The binder covered a two-part surface on its target, a DUF3006 domain-containing protein from Bacillota. One part was a set of strands and loops carrying exposed acidic side chains. The other was the C-terminal helix and its tail, where leucines and a tryptophan lay among more acids. All the structures and effects on binding described here were predicted by computation, and none was measured.

The target sequence was: MKAVIDRWEGEYAVLDIQGKIANIKKDQIPPDAREGDVLVKKHGQWMVDRKSSEKIKQETDHLADELWED

The starting design, a 91-residue minibinder with three helices, was: ENIYKKKAKLDLRNFFSFVDAILNDDDDDDDDDDDDDEAEMMEKIAKRAKKFVERFVKILDEAFKKGSFISPASFKKLRKKFRELVDKLLQ

A model of the two together, with the target as the first chain:
Amino acid sequence: MKAVIDRWEGEYAVLDIQGKIANIKKDQIPPDAREGDVLVKKHGQWMVDRKSSEKIKQETDHLADELWED
Amino acid sequence: ENIYKKKAKLDLRNFFSFVDAILNDDDDDDDDDDDDDEAEMMEKIAKRAKKFVERFVKILDEAFKKGSFISPASFKKLRKKFRELVDKLLQ
Repeated sequence: MKAVIDRWEGEYAVLDIQGKIANIKKDQIPPDAREGDVLVKKHGQWMVDRKSSEKIKQETDHLADELWED
Repeated sequence: ENIYKKKAKLDLRNFFSFVDAILNDDDDDDDDDDDDDEAEMMEKIAKRAKKFVERFVKILDEAFKKGSFISPASFKKLRKKFRELVDKLLQ
């Protein structure tokens, strides 16, 4: 099961679980996770899908850089 | 870095991550009713795409009001990539 961290709100991370919003306590979220990261649930624990998250970050940073011309 | 550029990056990232999570979901931790067919998956993506477009357009409009320069050519490239993603999902 994969989800996206939508944002941080106080003690909770707001997760988008394939269209469903869930508030998950920060202590259930890996400390290296950031907004916009892809998480995967394995063995009942949320883990960062580092490969997908890094690839998506690079792609979206590139698109934003092309959109904004210095 | 431009504040509106940062907002756009996050909005893009959330949408792309959502699409990735839907398309590459092979986890069986919670396999209760994942027989949901392509039609329901496509509806979820279409709803998120509409929300994404609305939020993204707002970010661009605020940037224009503040005098931030956004290339029309780059905006056209973004729309093309977005349309390609939707077309792949509809096939």

Each design was made from, and compared with, the best one so far, called the reference.

The first design carried K5R in the binder's first helix, where Lys5 had rested against target Ala64, Asp65 and Trp68 and formed a salt bridge with Asp65. The mutation was predicted to be harmless, and the reference stayed unchanged. Arg5 held on to Trp68 alone, while binder Leu12 picked up target Ala64, perhaps offsetting what was lost.

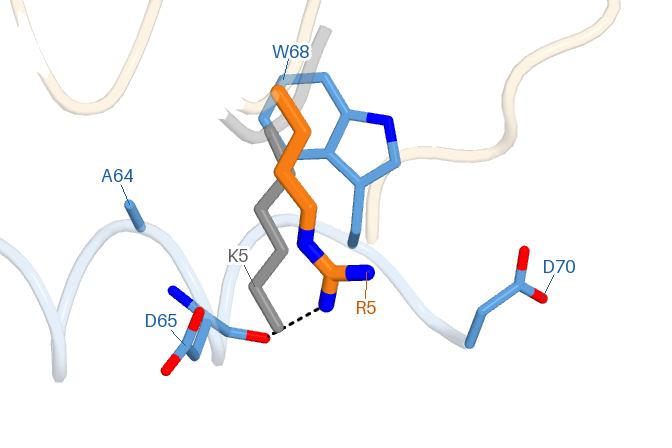
K5R is shown beside target Ala64, Asp65, Trp68 and Asp70, with the old side chain gray, the new one orange and target residues blue. The close-ups each come from a single predicted structure, whose polar contacts are dashed; the text goes by what most predictions agree on, which may be fewer bonds.

Next came two loop mutations, D25S and I70M. Binder Asp25 had hydrogen-bonded to target Gln18, and Ile70 had leaned on target Leu67 and Trp68. Predicted binding hardly moved, and neither was kept. Both new side chains only grazed the target, and the salt bridge from binder Arg48 to target Asp16 disappeared, as did hydrogen bonds from binder Ser68 and Ser71. These contacts apparently had some slack.

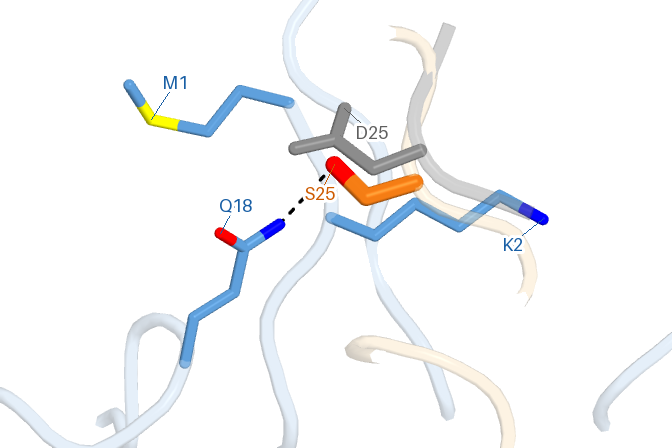
D25S is shown with target Met1, Lys2 and Gln18.

F16D and L60I changed the first and second helices. Binder Phe16 had lain against target Thr60 and Leu63, and Leu60 against target Trp68. The pair was predicted to be very harmful, and the binder could no longer be placed reliably. A carboxylate on a largely nonpolar patch was a plausible cause, although the branched isoleucine may also have fitted poorly.

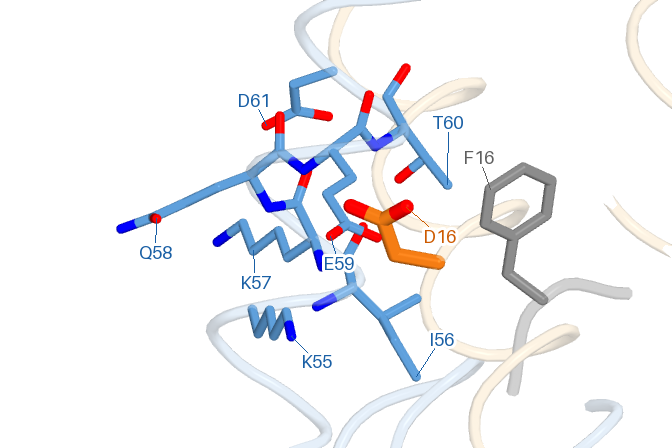
F16D is overlaid on the reference pose, along the target helix from Lys55 to Asp61.

Another design combined N2G, S17G and F18K. Binder Asn2 had only brushed target Trp68, Ser17 had touched target Val4 and hydrogen-bonded to the Gly36 backbone, and Phe18 had covered target Asp16, Gln18 and Gly19. The result was a large predicted loss, with no dependable model of the complex. Glycine may have loosened the first helix just as a hydroxyl and a ring were removed, but the effects could not be separated.

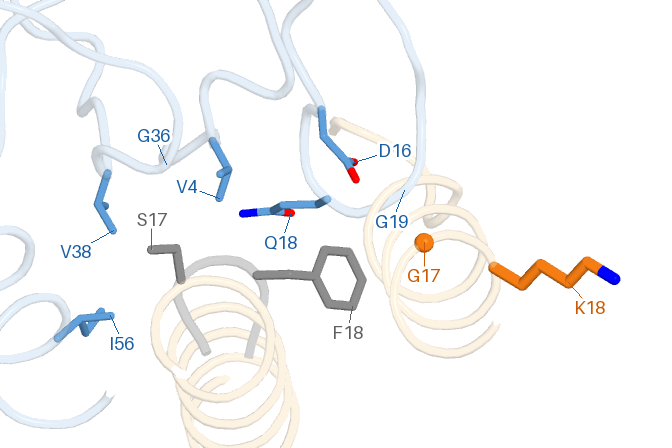
F18K and S17G are overlaid on the reference pose, near target Val4, Asp16, Gln18, Gly19 and Gly36.

F52R replaced a phenylalanine in the binder's second helix that had made no lasting contact with the target. It was predicted to strengthen binding, and this design became the reference. Arg52 formed salt bridges with target Asp6 and Asp16, and binder Asn14 gained a hydrogen bond to the Asp6 backbone. A long, positive side chain probably suited these acidic strands, to which the ring had offered nothing.

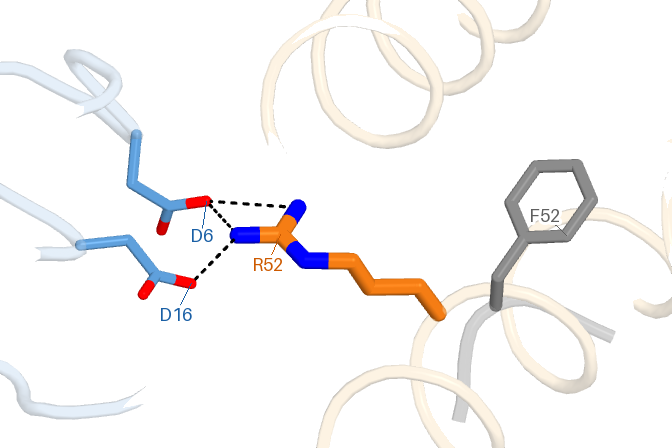
F52R is shown with target Asp6 and Asp16.

On that background, R13F and D20Y altered the first helix. Binder Arg13 had lain against target Gly36 and Lys57, close to the latter's positive charge. Binder Asp20 had paired with target Lys2 and touched Ile56, with the target's acidic Asp49 nearby. Binding was predicted to weaken sharply, and no trustworthy pose emerged. Two aromatic rings may have been too bulky here, and tyrosine could not replace the salt bridge.

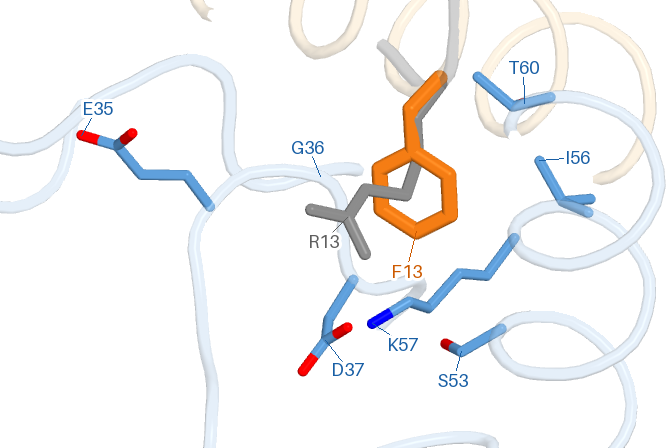
R13F is shown among target Glu35, Gly36, Asp37, Ile56 and Lys57.

A8I and L78Y enlarged side chains in the first and third helices. Binder Ala8 had sat against target Trp68, while Leu78 had barely reached target Leu63 and Leu67. This brought a large predicted loss. Ile8 still met Trp68, and Tyr78 contacted target Leu63, Glu66 and Leu67, with hydrogen bonds to Glu66 and the Leu67 backbone. Binder Phe16 and Phe18, however, lost target Glu59 and Asp16, respectively. The added bulk may have shifted the binder, though the contacts did not clearly explain so large an effect.

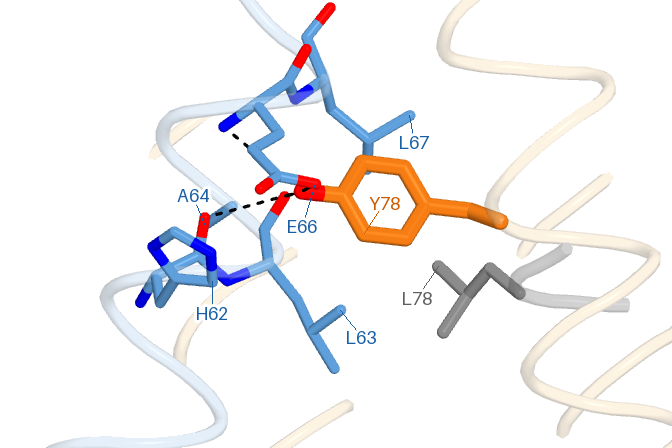
L78Y is shown with target Leu63, Glu66 and Leu67.

K5R was then combined with R48I and S71D. Binder Lys5 had engaged target Asp65 and Trp68, and Arg48, in the second helix, had bridged to target Asp16 while contacting Gly19 and Ile21. The binder's loop residue Ser71 had hydrogen-bonded to target Glu69 and, backbone to backbone, to Leu67. The combination was predicted to be very harmful, leaving the binder's position uncertain. Since K5R alone had been neutral, suspicion fell on removing a positive charge near Asp16 and adding a negative one near Glu69.

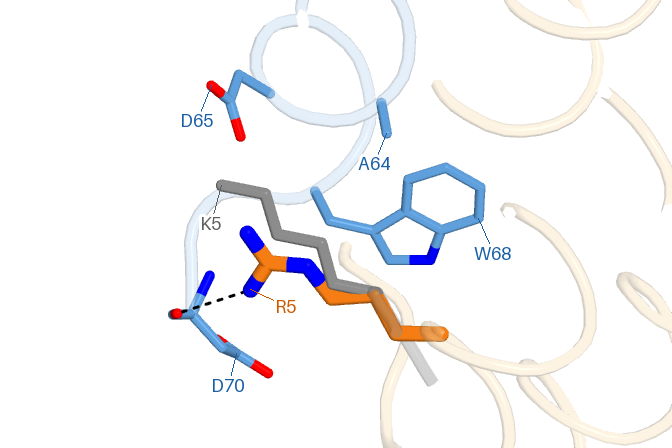
K5R is shown near target Ala64, Asp65, Trp68 and Asp70.

R13F was also tried alone, again replacing the arginine that lay against target Gly36 and Lys57. It was predicted to weaken binding, though less than it had with D20Y. Phe13 kept those neighbors and added target Asp37, Ser53 and Ile56, but binder Leu10 lost target Glu35, and binder Asn14 and Ala21 lost hydrogen bonds. Accommodating a rigid ring seemed to disturb the rest of the helix.

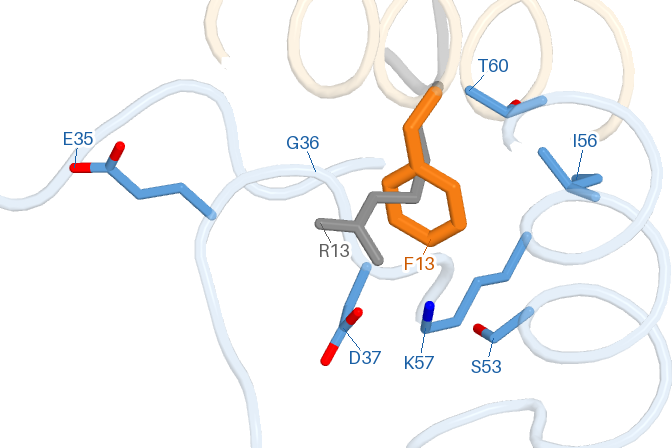
R13F is shown with target Gly36, Asp37, Ser53, Ile56 and Lys57.

K9L and R52M exchanged two positive side chains for nonpolar ones. Binder Lys9, in the first helix, had touched target Asp61 and Ala64 and paired with Asp65, while Arg52 had bridged target Asp6 and Asp16. The pair was predicted to be harmless but was not adopted. Leu9 settled on target Thr60, and Met52 scarcely reached Asp16. Binder Arg48 gained a salt bridge to Asp6, which may have covered for the missing arginine.

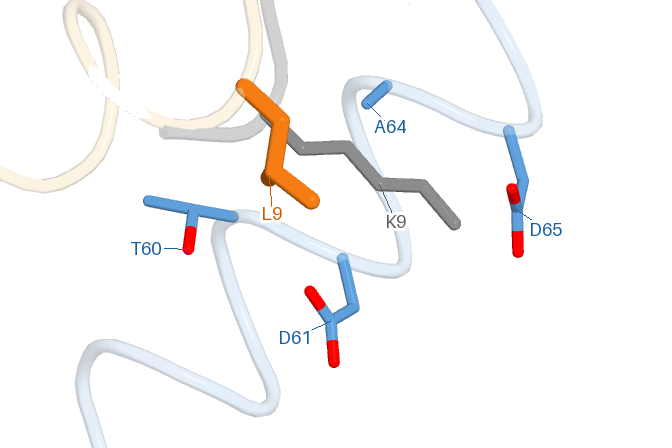
K9L is shown with target Thr60, Asp61, Ala64 and Asp65.

The next design carried K9I, I22L and D36N. Binder Lys9 had the same partners on the target helix, Ile22 had touched target Gln18, and the loop residue Asp36 had formed a salt bridge with target Lys20. A large predicted loss followed. Ile9 retained only target Ala64, Leu22 stayed on Gln18, and Asn36 found no stable partner. Since leucine had been tolerated at position 9, the lysine's removal seemed an insufficient explanation. Isoleucine's lower helix propensity or the broken Lys20 pairing may have contributed.

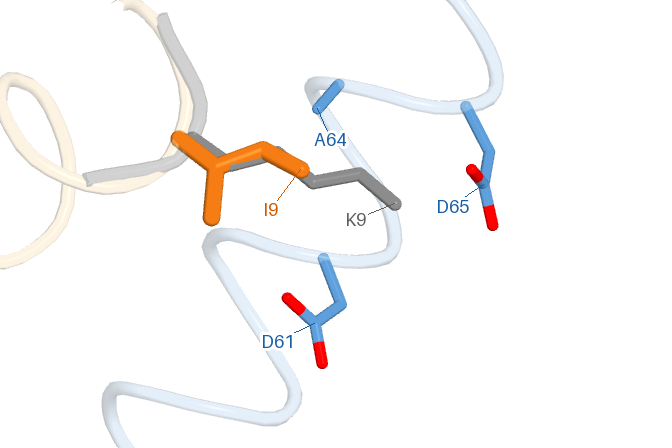
K9I is shown with target Asp61, Ala64 and Asp65.

D29N neutralized an aspartate in the binder's acidic loop that had no persistent contact with the target. It was predicted to be very harmful, and the complex could not be modelled with confidence. The contacts offered no explanation.

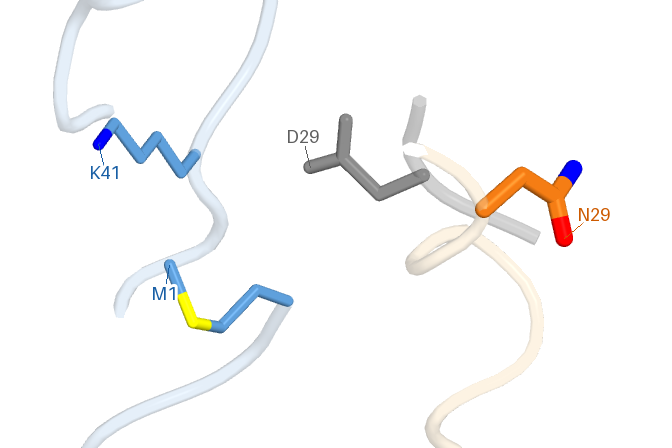
D29N is shown with target Met1 and Lys41.

F56Y added a hydroxyl to binder Phe56, a second-helix residue that had just skimmed target Leu67. Binding was predicted to weaken greatly, with no reliable placement of the binder. The ring may have occupied a nonpolar space with neither room nor a partner for a hydroxyl.

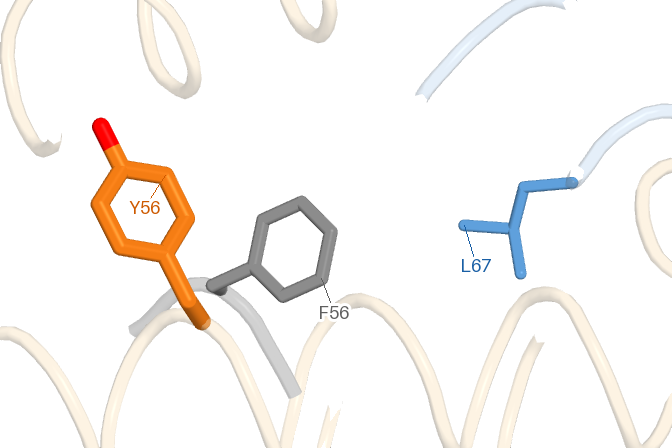
F56Y is overlaid on the reference pose beside target Leu67.

K5R appeared again, now with D11E and F69K. Binder Lys5 had touched target Trp68 and paired with Asp65, Asp11 in the same helix had no regular target partner, and the loop residue Phe69 had shared a backbone hydrogen bond with target Glu69. The set was predicted to be helpful, and all three mutations entered the reference. Arg5 kept the lysine's partners and added a salt bridge to target Asp70, Glu11 remained unengaged, and Lys69 preserved the backbone bond. Better charge matching with the acidic tail was a reasonable explanation, but no single mutation could take the credit.

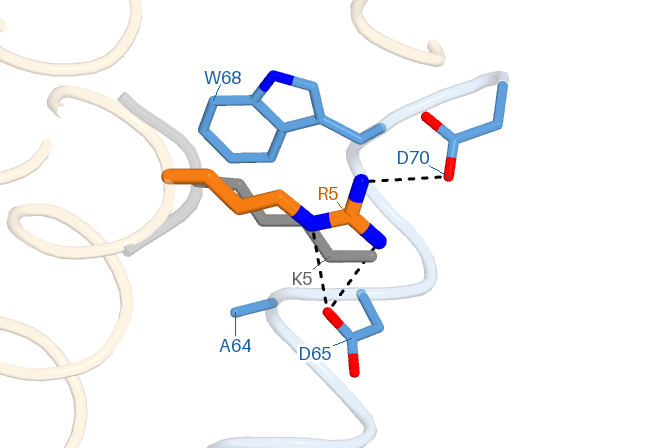
K5R is shown alongside target Ala64, Asp65, Trp68 and Asp70.

N14K and D25A followed. Binder Asn14, in the first helix, had hydrogen-bonded to the backbones of target Asp6 and Gly36, while Asp25 had touched target Met1 and Lys2 and bonded to Gln18. They produced a predicted gain, and this design became the reference. Lys14 lay against Asp6, kept the bond to its backbone and formed a salt bridge with target Glu35, whereas Ala25 made only glancing contact. The new charge pair was a likely contributor, though neither mutation was tested alone.

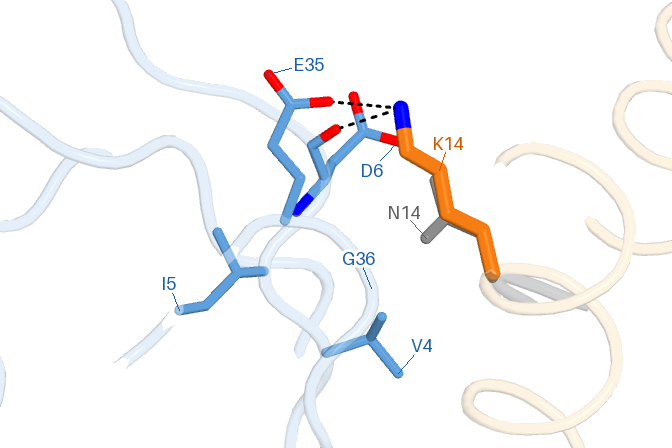
N14K is shown with target Val4, Asp6, Glu35 and Gly36.

Y4D, K9W and L78E were introduced together. Binder Tyr4 had grazed target Trp68, Lys9 had contacted target Asp61, Ala64 and Asp65, and Leu78 by now rested on target Leu63 and Leu67. They were predicted to weaken binding severely. Asp4 stayed marginal, and Trp9 met target Thr60 and Ala64 and hydrogen-bonded to Asp61, giving up the Asp65 salt bridge. Glu78 lost Leu67 and sat near target Glu66. Making the binder more negative opposite an acidic helix probably hurt, and the tryptophan's bulk may have added to it.

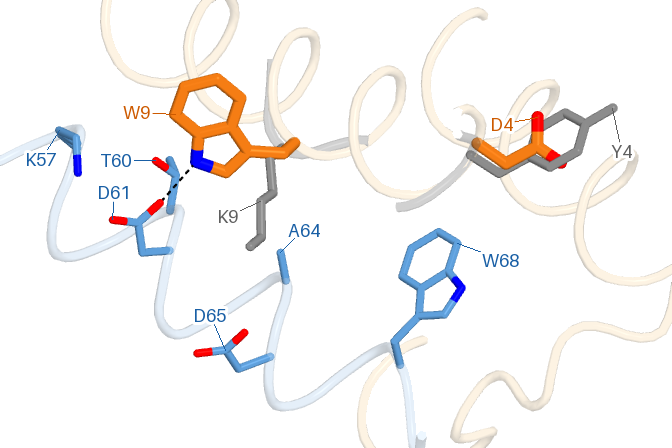
K9W and Y4D are shown with target Thr60, Asp61, Ala64, Asp65 and Trp68.

R13G removed the side chain of binder Arg13, which still lay against target Gly36 and Lys57 and in this reference also paired with Asp61. The mutation was predicted to be harmless, and the reference kept its arginine. Gly13 hardly touched the target, but binder Lys9 switched its salt bridge from target Asp65 to Asp61. That shift, with relief of the repulsion from Lys57, may have balanced the loss. It also suggested that the trouble with R13F had been the added ring more than the missing arginine.

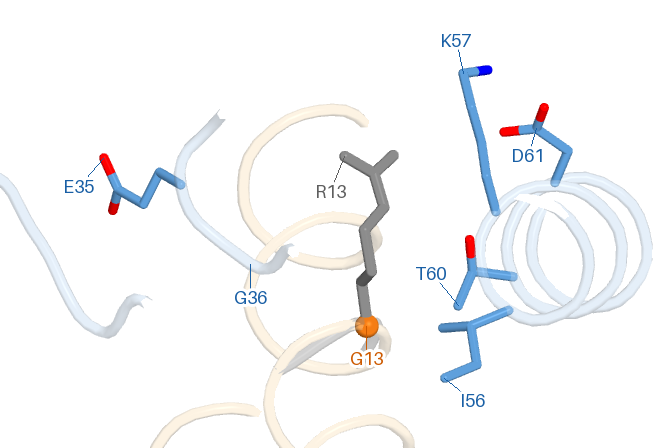
R13G is shown with target Gly36, Ile56, Lys57, Thr60 and Asp61.

Another design brought together R5L, K9Y and S74R. Binder Arg5 had touched target Trp68 and bridged Asp65 and Asp70, and Lys9 had also paired with Asp65. Binder Ser74, in the third helix, had nestled against target Glu66 and Leu67, bonding to the Glu66 backbone. The predicted loss was large. Leu5 kept only Trp68, Tyr9 lay along target Thr60, Asp61 and Ala64 with a hydrogen bond to Asp61, and Arg74 retained the backbone bond and Leu67. Removing both positive partners of Asp65 was a likely cost, possibly compounded by crowding at position 74.

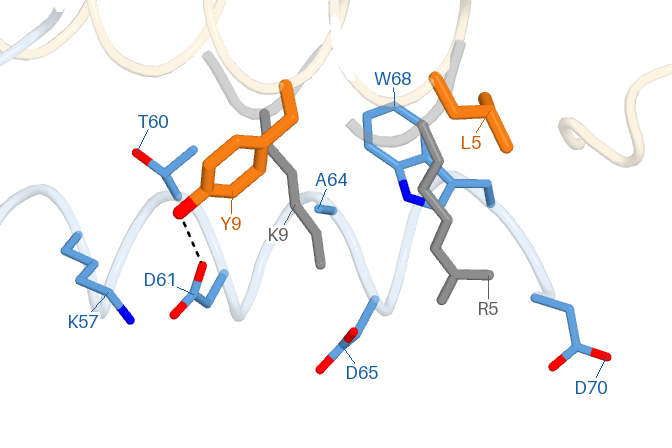
K9Y and R5L are shown with target Thr60, Asp61, Ala64, Asp65, Trp68 and Asp70.

S17Q and S74K replaced two serines with longer side chains. Binder Ser17 had touched target Val4 and bonded to the Gly36 backbone, while Ser74 had sat against target Glu66 and Leu67. The pair was predicted to be very harmful. Gln17 kept the serine's contacts and added target Val38 and Ile56, and Lys74 traded its snug fit and backbone bond for a salt bridge with Glu66. Elsewhere, binder Ala21 lost target Ala3, and Arg48 lost its bridge to target Asp16. The longer side chains may have wedged apart surfaces that the serines had let approach closely.

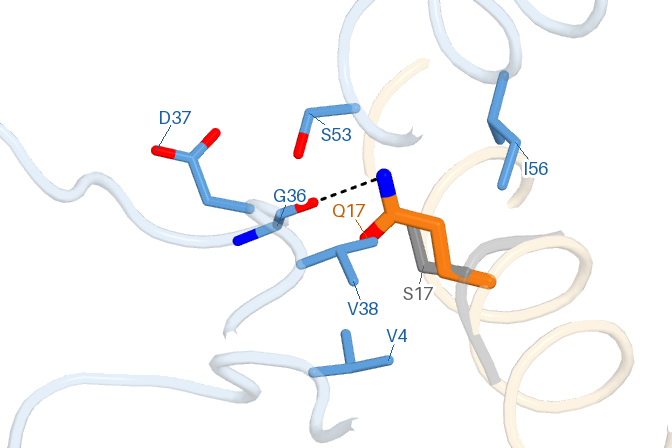
S17Q is shown with target Val4, Gly36, Val38 and Ile56.

The best design overall was the one that added N14K and D25A to the earlier F52R, K5R, D11E and F69K. It showed a large predicted gain over the start, and its interface was modelled with confidence.

Its sequence was: ENIYRKKAKLELRKFFSFVDAILNADDDDDDDDDDDDEAEMMEKIAKRAKKRVERFVKILDEAFKKGSKISPASFKKLRKKFRELVDKLLQ

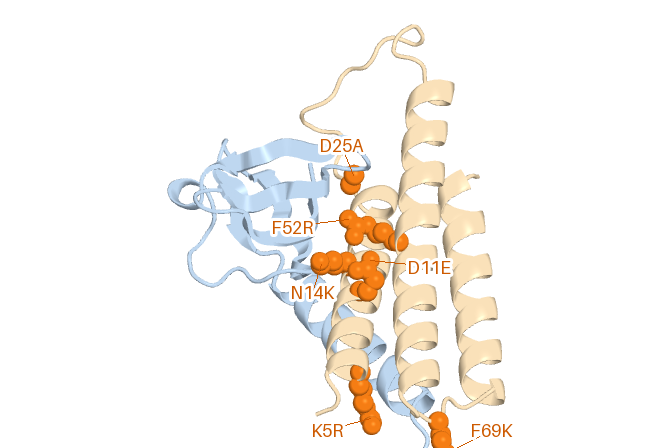
The whole final complex is shown with the target pale blue, the binder pale orange and the side chains that differ from the start as orange spheres.

Taken together, the predictions favored a binder with a close nonpolar fit along the target's C-terminal helix and tail. Binder Phe16 covered target Ile56, Thr60 and Leu63, while binder Ala8, Phe56, Leu60, Ile70, Phe75 and Leu78 gathered around target Leu67 and Trp68. Around that patch they favored long, positive side chains: binder Arg48 and Arg52 by target Asp6 and Asp16, Lys14 by target Glu35, and Arg5 and Lys9 by target Asp65, with Arg5 also reaching Asp70. Small serines that bonded to the target backbone appeared best at binder positions 17 and 74, whereas positions 13 and 25 tolerated smaller residues and position 70 accepted methionine.

The predictions disfavored an aromatic ring at binder position 13, a hydroxyl on Phe56 and, for no visible reason, asparagine in place of Asp29. With less certainty, because the mutations came in groups, they also argued against acids at binder positions 16, 71 and 78, against stripping the positive charge from both 5 and 9, and against extra bulk at 8, 17, 74 and 78, even when the larger side chain touched more of the target.